# Mutating a minibinder against a DUF2513 domain-containing protein

The target is a DUF2513 domain-containing protein from Limosilactobacillus equigenerosi.

Target sequence: MKLNPDCIRDLLLRVEETTDFTTSATPSNFRPLLDKYSGNEILYHLKQCEQSGLIEIKFTAGYSFIIRDLTPAGHNFLANIRQIDNWSKIKDRAKKVGSFSLDVLKSIAVDVITKKLN

Starting minibinder: DDLEEVLRKVKEIKKSGFKNMTVVILLDEVFEKLRKYLTSSDEEKEEIIKEIKEILEEIYEVMSQ

In silico complex, binder last:
Amino acid sequence: MKLNPDCIRDLLLRVEETTDFTTSATPSNFRPLLDKYSGNEILYHLKQCEQSGLIEIKFTAGYSFIIRDLTPAGHNFLANIRQIDNWSKIKDRAKKVGSFSLDVLKSIAVDVITKKLN
Amino acid sequence: DDLEEVLRKVKEIKKSGFKNMTVVILLDEVFEKLRKYLTSSDEEKEEIIKEIKEILEEIYEVMSQ
């Protein structure tokens, strides 16, 4: 499945919104995303976030899961992509690559933010 | 009755072995609402059961595709 950057951003925003020190996210917390993404698309991108070290997730029986929080890396990435103007620029540059991994998105996000600060 | 029917349908869905993240998300919401049902007033219970039935219909629709 091809990486969908908007799905990554929406997942990370939802994890931030639904977790705290005493509350973990469960599958029902992602029901609103079914309006935009299929269940298979959500599963694929959750696994991408896990592999990239952005979320603290435990998969359980039958594709169920518990998400405790964003990792420190997850918080940093989300901070770089939160602003809609920055996100648009990041996506435009990722499109010019033609195909991208989540690691490439992270690198582009850092570059876009660094150039704005300078 | 209504609760017994809901629990029977949940058991059927789990027993089916259907592996689909859409069903996982929807069924998790059924469990969340069932937990709320246990601590709710009689009026709230009636609304919660109605909501659960709607979600179960959606699950069966997904499973029938």
């Amino acid at each position: 499945m091809k990486l969908n950057p908007d799905c990554i951003r929406d997942l990370l925003l939802r994890v931030e919104e639904t977790t705290d020190f005493t509350t973990s996210a469960t599958p029902s917390n992602f029901r609103p995303l079914l309006d935009k993404y299929s269940g298979n698309e959500i599963l694929y991108h959750l696994k991408q976030c896990e592999q990239s070290g952005l979320i603290e997730i435990k998969f359980t029986a039958g594709y169920s899961f518990i998400i405790r929080d964003l990792t420190p890396a997850g918080h940093n990435f989300l901070a770089n992509i939160r602003q809609i103007d920055n996100w648009s620029k990041i996506k435009d540059r990722a499109k010019k690559v033609g195909s991208f991994s989540l690691d490439v998105l992270k690198s582009i996000a850092v570059d876009v933010i660094t150039k704005k600060l300078n | 009755d209504d609760l017994e029917e809901v629990l029977r349908k949940v058991k059927e869905i789990k027993k089916s072995g259907f592996k689909n993240m859409t069903v996982v998300i929807l069924l998790d919401e059924v469990f969340e609402k069932l937990r709320k049902y246990l601590t709710s007033s009689d009026e709230e219970k009636e609304e919660i059961i109605k909501e659960i039935k709607e979600i179960l219909e959606e699950i069966y629709e997904v499973m029938s595709q």

All structures here are models, and whether a mutation strengthens, weakens or preserves binding is computed, not measured.

The binder presents mainly its second helix. Its Met21, Thr22, Val24 and Ile25 lie against a largely nonpolar target surface that includes Pro27, Leu34, Leu43 and Tyr63. Binder Asp28 hydrogen-bonds to target Thr26 and Ser28, while binder Glu29 and, from the third helix, Glu58 form salt bridges with target Arg31.

Each round mutates the reference, the best binder so far, and is compared with it.

## Round 1

Ile25Val, Leu26Gln and Asp28Tyr alter the second helix. Ile25 packs against target Pro27, Phe30, Arg31 and Leu34, Leu26 touches target Arg31, and Asp28 bonds to target Thr26 and Ser28.

Predicted affinity falls sharply, and no reliable pose emerges. Reduced nonpolar packing and a bulky ring replacing the carboxylate could both contribute.

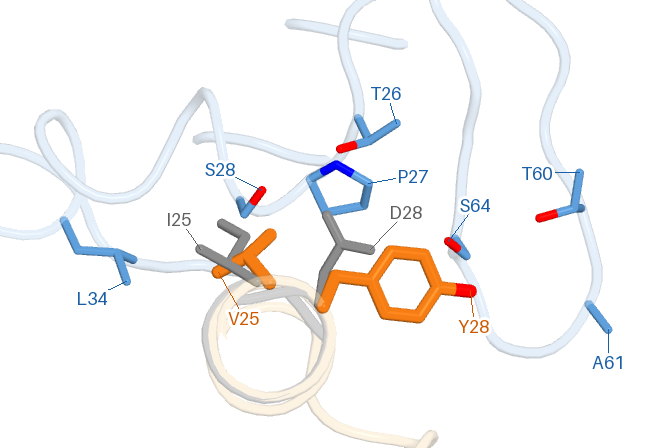
Ile25Val and Asp28Tyr overlaid on the earlier pose near target Thr26, Pro27, Ser28 and Leu34, with old side chains gray, new ones orange and target residues blue. Each close-up shows one of several predicted models, with close polar atoms joined by dashes; the description keeps to bonds found in a majority of the models.

## Round 2

Met21His and Thr22Ala accompany Asp28Gly. Met21 contacts target Gly39, Leu43, Tyr63 and Phe65; Thr22 touches target Leu34 and bonds to the Gly39 backbone; Asp28 holds target Thr26 and Ser28.

The set is predicted to be strongly deleterious. Its placement is uncertain, but alanine and glycine cannot supply side-chain hydrogen bonds, a plausible cause.

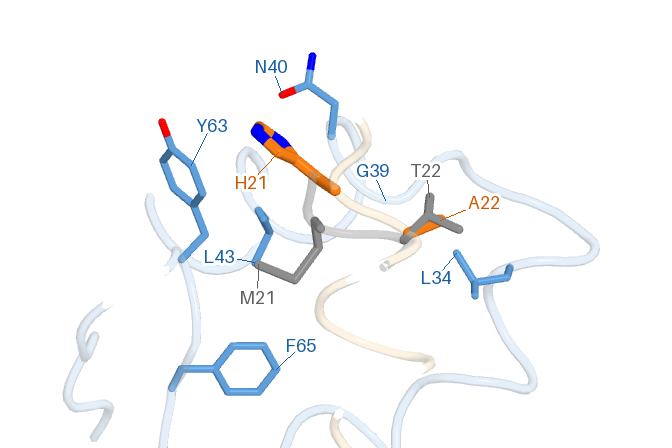
Met21His and Thr22Ala near target Leu34, Gly39, Leu43 and Tyr63.

## Round 3

Met21Pro replaces the side chain reaching target Leu43, Tyr63 and Phe65, while Tyr60Phe changes a third-helix residue without steady target contact.

The pair is predicted to be neutral and is not kept. Pro21 trades target Phe65 for Asn40, retaining Gly39, Leu43 and Tyr63. Proline often fits a helix's first turn, which may explain the tolerance.

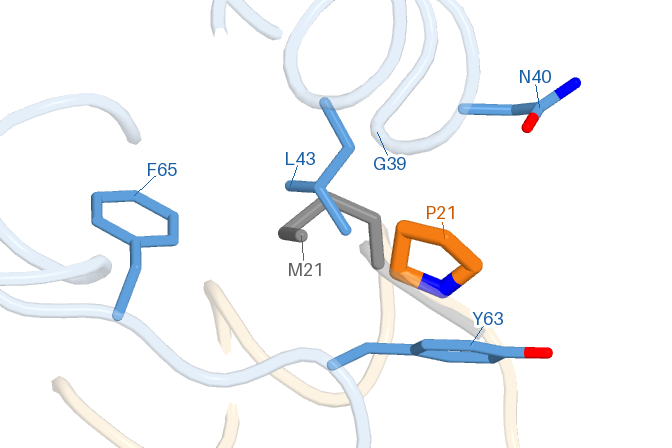
Met21Pro among target Gly39, Asn40, Leu43, Tyr63 and Phe65.

## Round 4

Met21Ile, Val24Phe and Glu58Asp come together. Met21 lies against target Leu43 and Tyr63, Val24 against target Pro27, Tyr63 and Ser64, and Glu58 pairs with target Arg31.

Predicted affinity is much lower, with no dependable model of the complex. Phenylalanine may overfill valine's space, though its effect is not isolated.

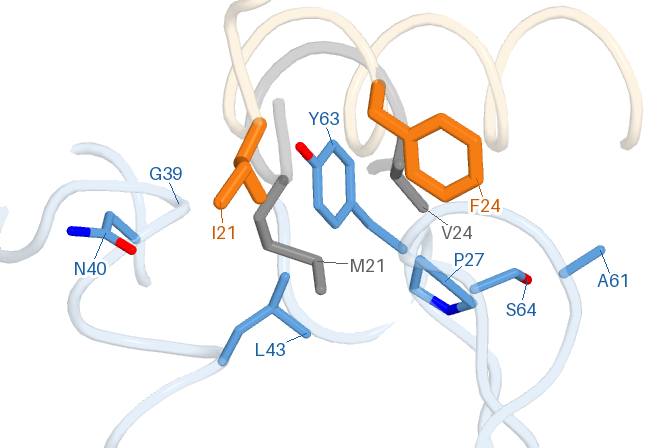
Met21Ile and Val24Phe near target Pro27, Leu43, Tyr63 and Ser64.

## Round 5

Met21Ile is paired with Glu32Asp. Met21 fills the patch around target Leu43 and Phe65; Glu32 only grazes target Thr26 and Ser28.

Predicted affinity falls. Asp32 gains a hydrogen bond to target Ser28, but Ile21 misses target Phe65, Thr22 loses its bond to target Gly39, and Ile25 leaves target Phe30. Since proline also missed Phe65, the broken hydrogen bond is the likelier explanation.

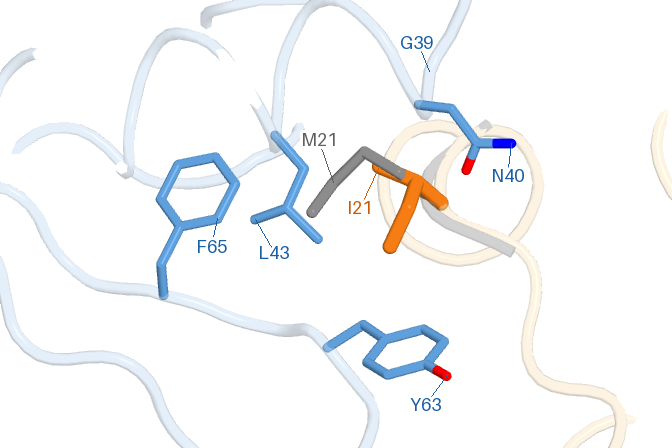
Met21Ile beside target Gly39, Leu43, Tyr63 and Phe65.

## Round 6

Thr22Ser, Leu26Arg and Asp28Gln change residues that contact, respectively, target Leu34 and Gly39, Arg31, and Thr26 through Ser28.

The combination is predicted to be highly deleterious and cannot be placed with confidence. Arg26 might repel target Arg31, and glutamine may be too long for aspartate's hydrogen bonds.

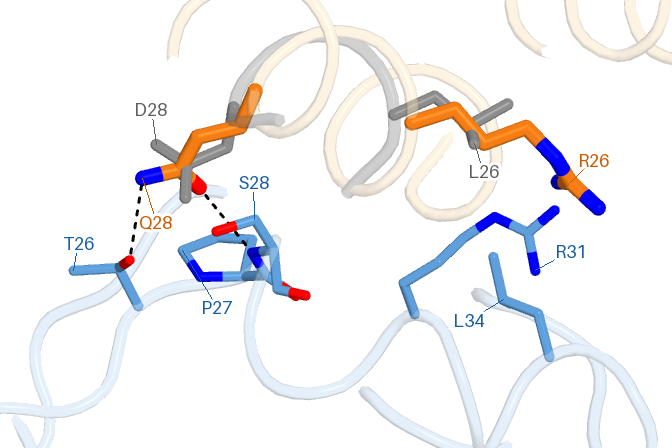
Asp28Gln and Leu26Arg near target Thr26, Ser28, Arg31 and Leu34.

## Round 7

Met21Val, Val24Leu and Asp28Val run along the binding helix, where the original residues meet target Leu43 and Phe65, Pro27 and Tyr63, and Thr26 and Ser28, respectively.

Predicted affinity drops steeply. Val21 loses target Phe65 and Leu24 loses target Pro27. Val28 still packs against target Pro27 and Ser28 but makes no hydrogen bonds, a loss that new contacts elsewhere apparently cannot offset.

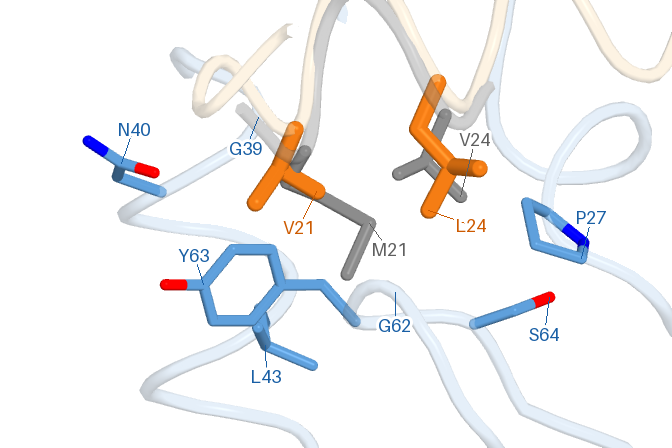
Met21Val and Val24Leu near target Pro27, Leu43, Tyr63 and Ser64.

## Round 8

Lys19Ile changes a loop residue resting on target Tyr63; Leu26Val and Glu58Met change two partners of target Arg31.

Predicted affinity is far lower, and the pose is unresolved. Methionine cannot form the salt bridge and valine has less reach than leucine, so Arg31 may be poorly held.

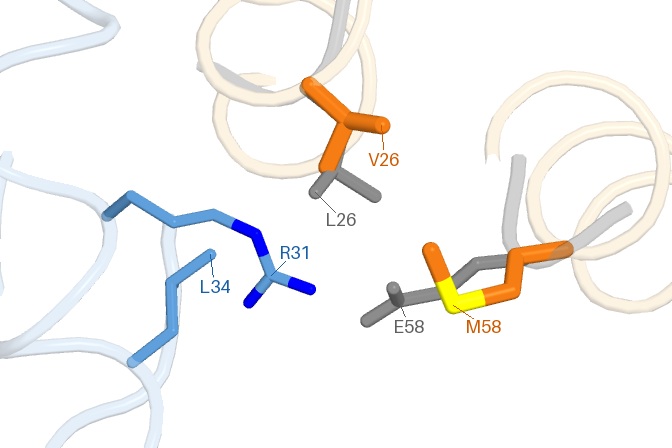
Leu26Val and Glu58Met near target Arg31 and Leu34.

## Round 9

Met21Phe and Val24Ile enlarge two side chains that share target Tyr63, with Val24 also touching target Pro27 and Ser64.

These mutations are predicted to be deleterious. Phe21 reaches target Pro27 but loses Tyr63, and Ile24 loses target Ser64. The extra bulk may prevent close seating.

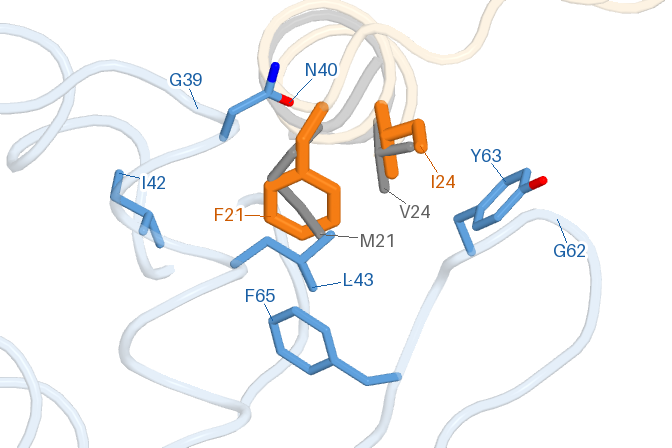
Met21Phe and Val24Ile near target Leu43, Gly62, Tyr63 and Phe65.

## Round 10

Val24Thr, Glu32Gln and Ile55Thr are tested together. Val24 packs against target Pro27, Tyr63 and Ser64; Glu32 brushes target Thr26 and Ser28, and Ile55 brushes target Arg31.

Predicted affinity rises, and all three enter the reference. Thr24 keeps target Pro27 and Ser64, gives up Tyr63 and hydrogen-bonds to the Gly62 backbone. Gln32 remains marginal, and Thr55 has no steady contact. A hydroxyl added without extra bulk plausibly helps, although no variant tests it alone.

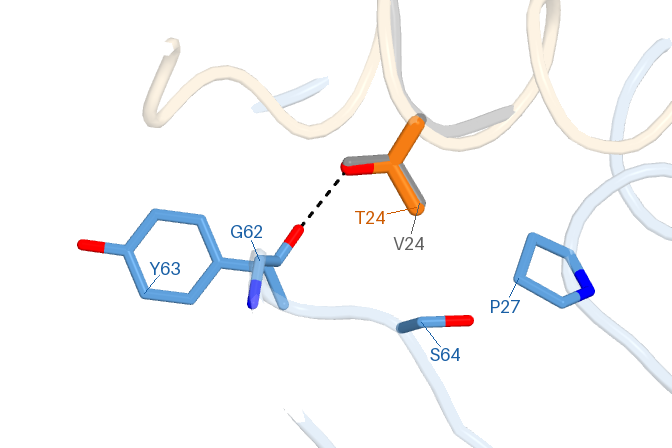
Val24Thr beside target Pro27, Gly62, Tyr63 and Ser64.

## Round 11

Lys19Phe, Thr22Ser and Glu58Asp replace residues contacting target Tyr63, Leu34 and Gly39, and Arg31, respectively.

Predicted affinity is lower. Phe19 adds target Gly62, and Asp58 keeps the salt bridge. Ser22 still bonds to target Gly39 but no longer touches Leu34. The missing methyl group may matter, though Leu26 picks up target Leu34 and the contacts give no clear answer.

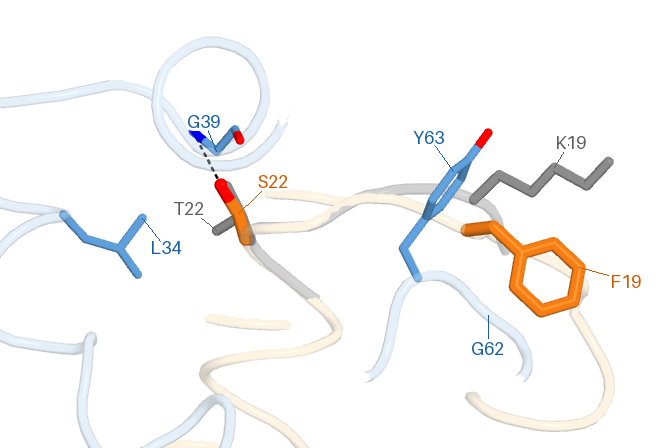
Thr22Ser and Lys19Phe near target Leu34, Gly39, Gly62 and Tyr63.

## Round 12

Lys14Glu reverses a first-helix charge with no steady target contact, and Met21Pro again replaces the residue against target Leu43, Tyr63 and Phe65.

Predicted affinity is essentially unchanged, so the reference stands. Glu14 stays off the interface and Pro21 again exchanges target Phe65 for Asn40, suggesting that the Phe65 contact is dispensable.

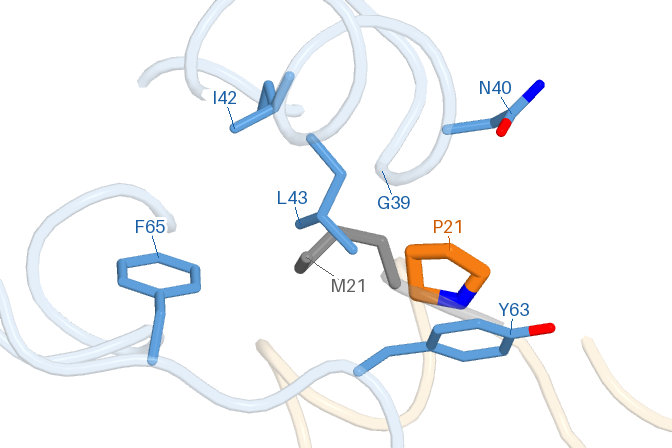
Met21Pro with target Gly39, Asn40, Leu43, Tyr63 and Phe65.

## Round 13

The mutations are Lys19Arg, Ile25Lys and Gln32Arg. Lys19 rests on target Tyr63, Ile25 on target Pro27, Arg31 and Leu34, and Gln32 skims target Thr26 and Ser28.

Predicted affinity falls heavily, leaving no credible pose. Lys25 would bring positive charge into a nonpolar contact beside target Arg31, a likely penalty.

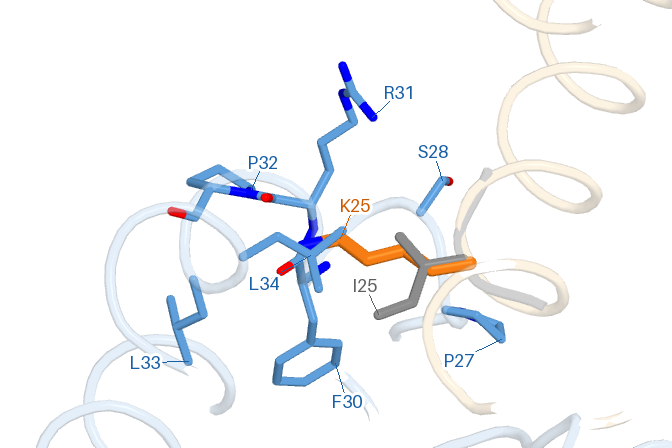
Ile25Lys overlaid on the earlier pose near target Pro27, Phe30, Arg31 and Leu34.

## Round 14

Asn20Leu, Met21Ile and Glu29Asp are combined. Asn20, in the loop, hardly reaches target Tyr63; Met21 packs against it and Leu43; Glu29 pairs with target Arg31.

The trio is predicted to be severely deleterious, without a trustworthy pose. Ile21 has now appeared in three variants with lower predicted affinity, so its branched shape is a suspect.

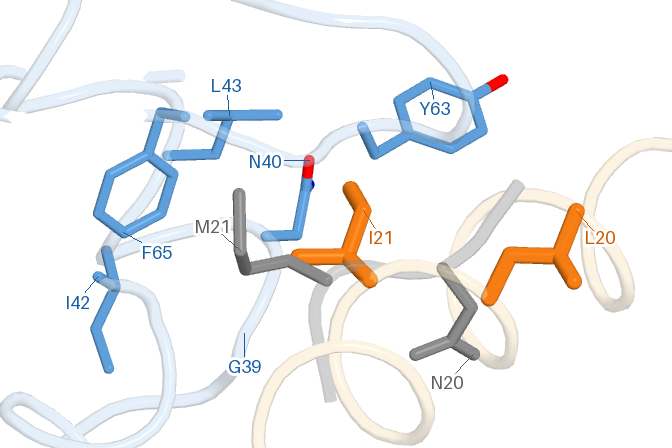
Met21Ile and Asn20Leu near target Gly39, Leu43, Tyr63 and Phe65.

## Round 15

Asn20Trp changes the residue grazing target Tyr63, and Asp28Ser changes the one hydrogen-bonded to target Thr26 and Ser28.

Predicted affinity is much lower, and the binder finds no convincing position. One hydroxyl probably cannot replace the carboxylate's bonds, and tryptophan may also disturb the loop.

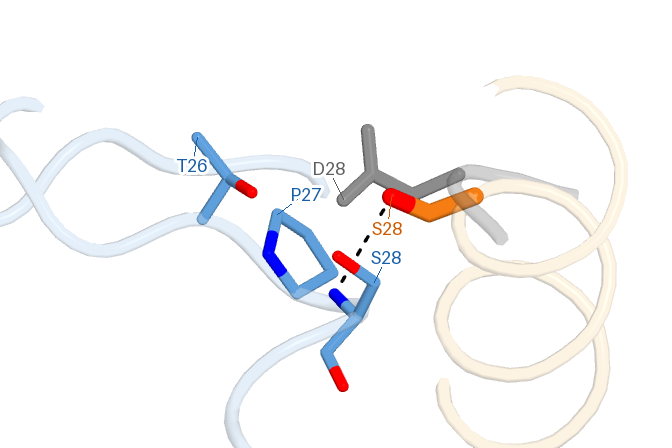
Asp28Ser beside target Thr26, Pro27 and Ser28.

## Round 16

Leu26Trp and Glu29Asp alter two contacts with target Arg31, while Gln32Asn shortens a residue at the fringe of target Thr26 and Ser28.

A large fall in affinity is predicted, with the pose left uncertain. The indole ring may crowd target Arg31, but the three effects cannot be separated.

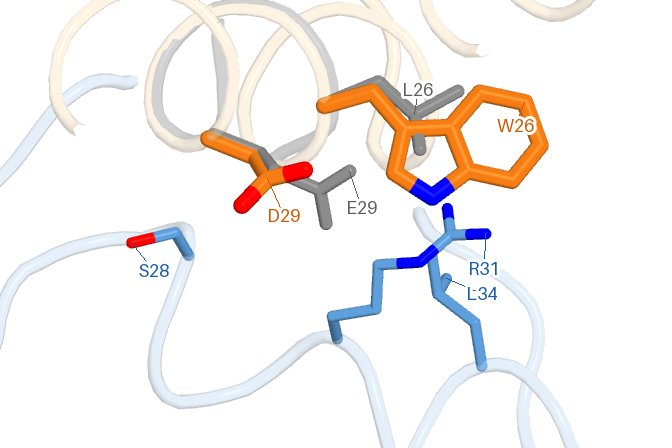
Leu26Trp and Glu29Asp overlaid on the earlier pose near target Ser28, Arg31 and Leu34.

## Round 17

Asn20Ser joins Glu29Asp. Asn20 makes only glancing contact with target Tyr63, and Glu29 forms a salt bridge with target Arg31.

The pair is predicted to be beneficial and becomes the reference. Ser20 remains peripheral, while Asp29 keeps the salt bridge and also packs against target Arg31. Ile25 gains target Phe30 and Ile42, and Leu26 gains target Leu34. The shorter acid may let the helix settle closer, though serine could contribute. The losses in rounds 14 and 16 therefore probably involve aspartate's companion mutations.

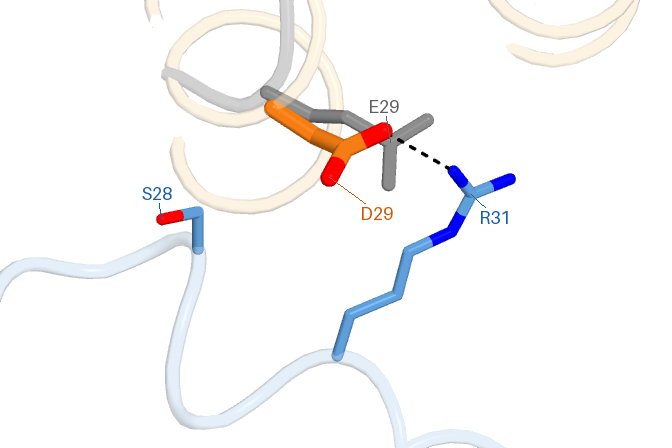
Glu29Asp beside target Ser28 and Arg31.

## The final design

The best design carries Asn20Ser, Val24Thr, Glu29Asp, Glu32Gln and Ile55Thr.

Final sequence: DDLEEVLRKVKEIKKSGFKSMTVTILLDDVFQKLRKYLTSSDEEKEEIIKEIKETLEEIYEVMSQ

Its predicted affinity is far higher than the starting design's, and its interface is modelled with confidence. In this model, binder Thr55 also hydrogen-bonds to target Arg31, while binder Lys33 puts a like charge near that arginine.

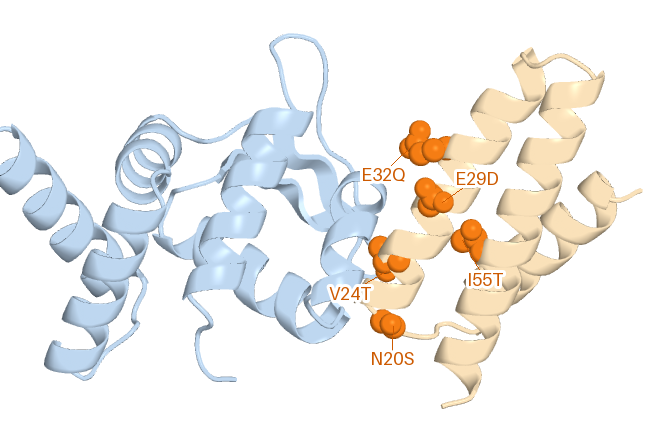
The final complex, with the target pale blue, the binder pale orange and side chains that differ from the start as orange spheres.

## What this target wants

The predictions favor a closely fitted helix with methionine or proline at binder position 21, against target Leu43 and Tyr63. Ile25 and Leu26 cover the surface around target Arg31 and Leu34. Threonine suits binder positions 22 and 24, where it combines compact packing with hydrogen bonds to the target backbone at Gly39 and Gly62.

They also favor keeping binder Asp28 for target Thr26 and Ser28, and flanking target Arg31 with the binder's acidic Asp29 and Glu58. A small polar residue fits binder position 20.

The changes to avoid appear to be branched or aromatic residues at binder position 21, extra bulk at 24, replacement of Ile25, Leu26 or Asp28, and added positive charge near target Arg31. Because every round combines mutations, these preferences remain inferences.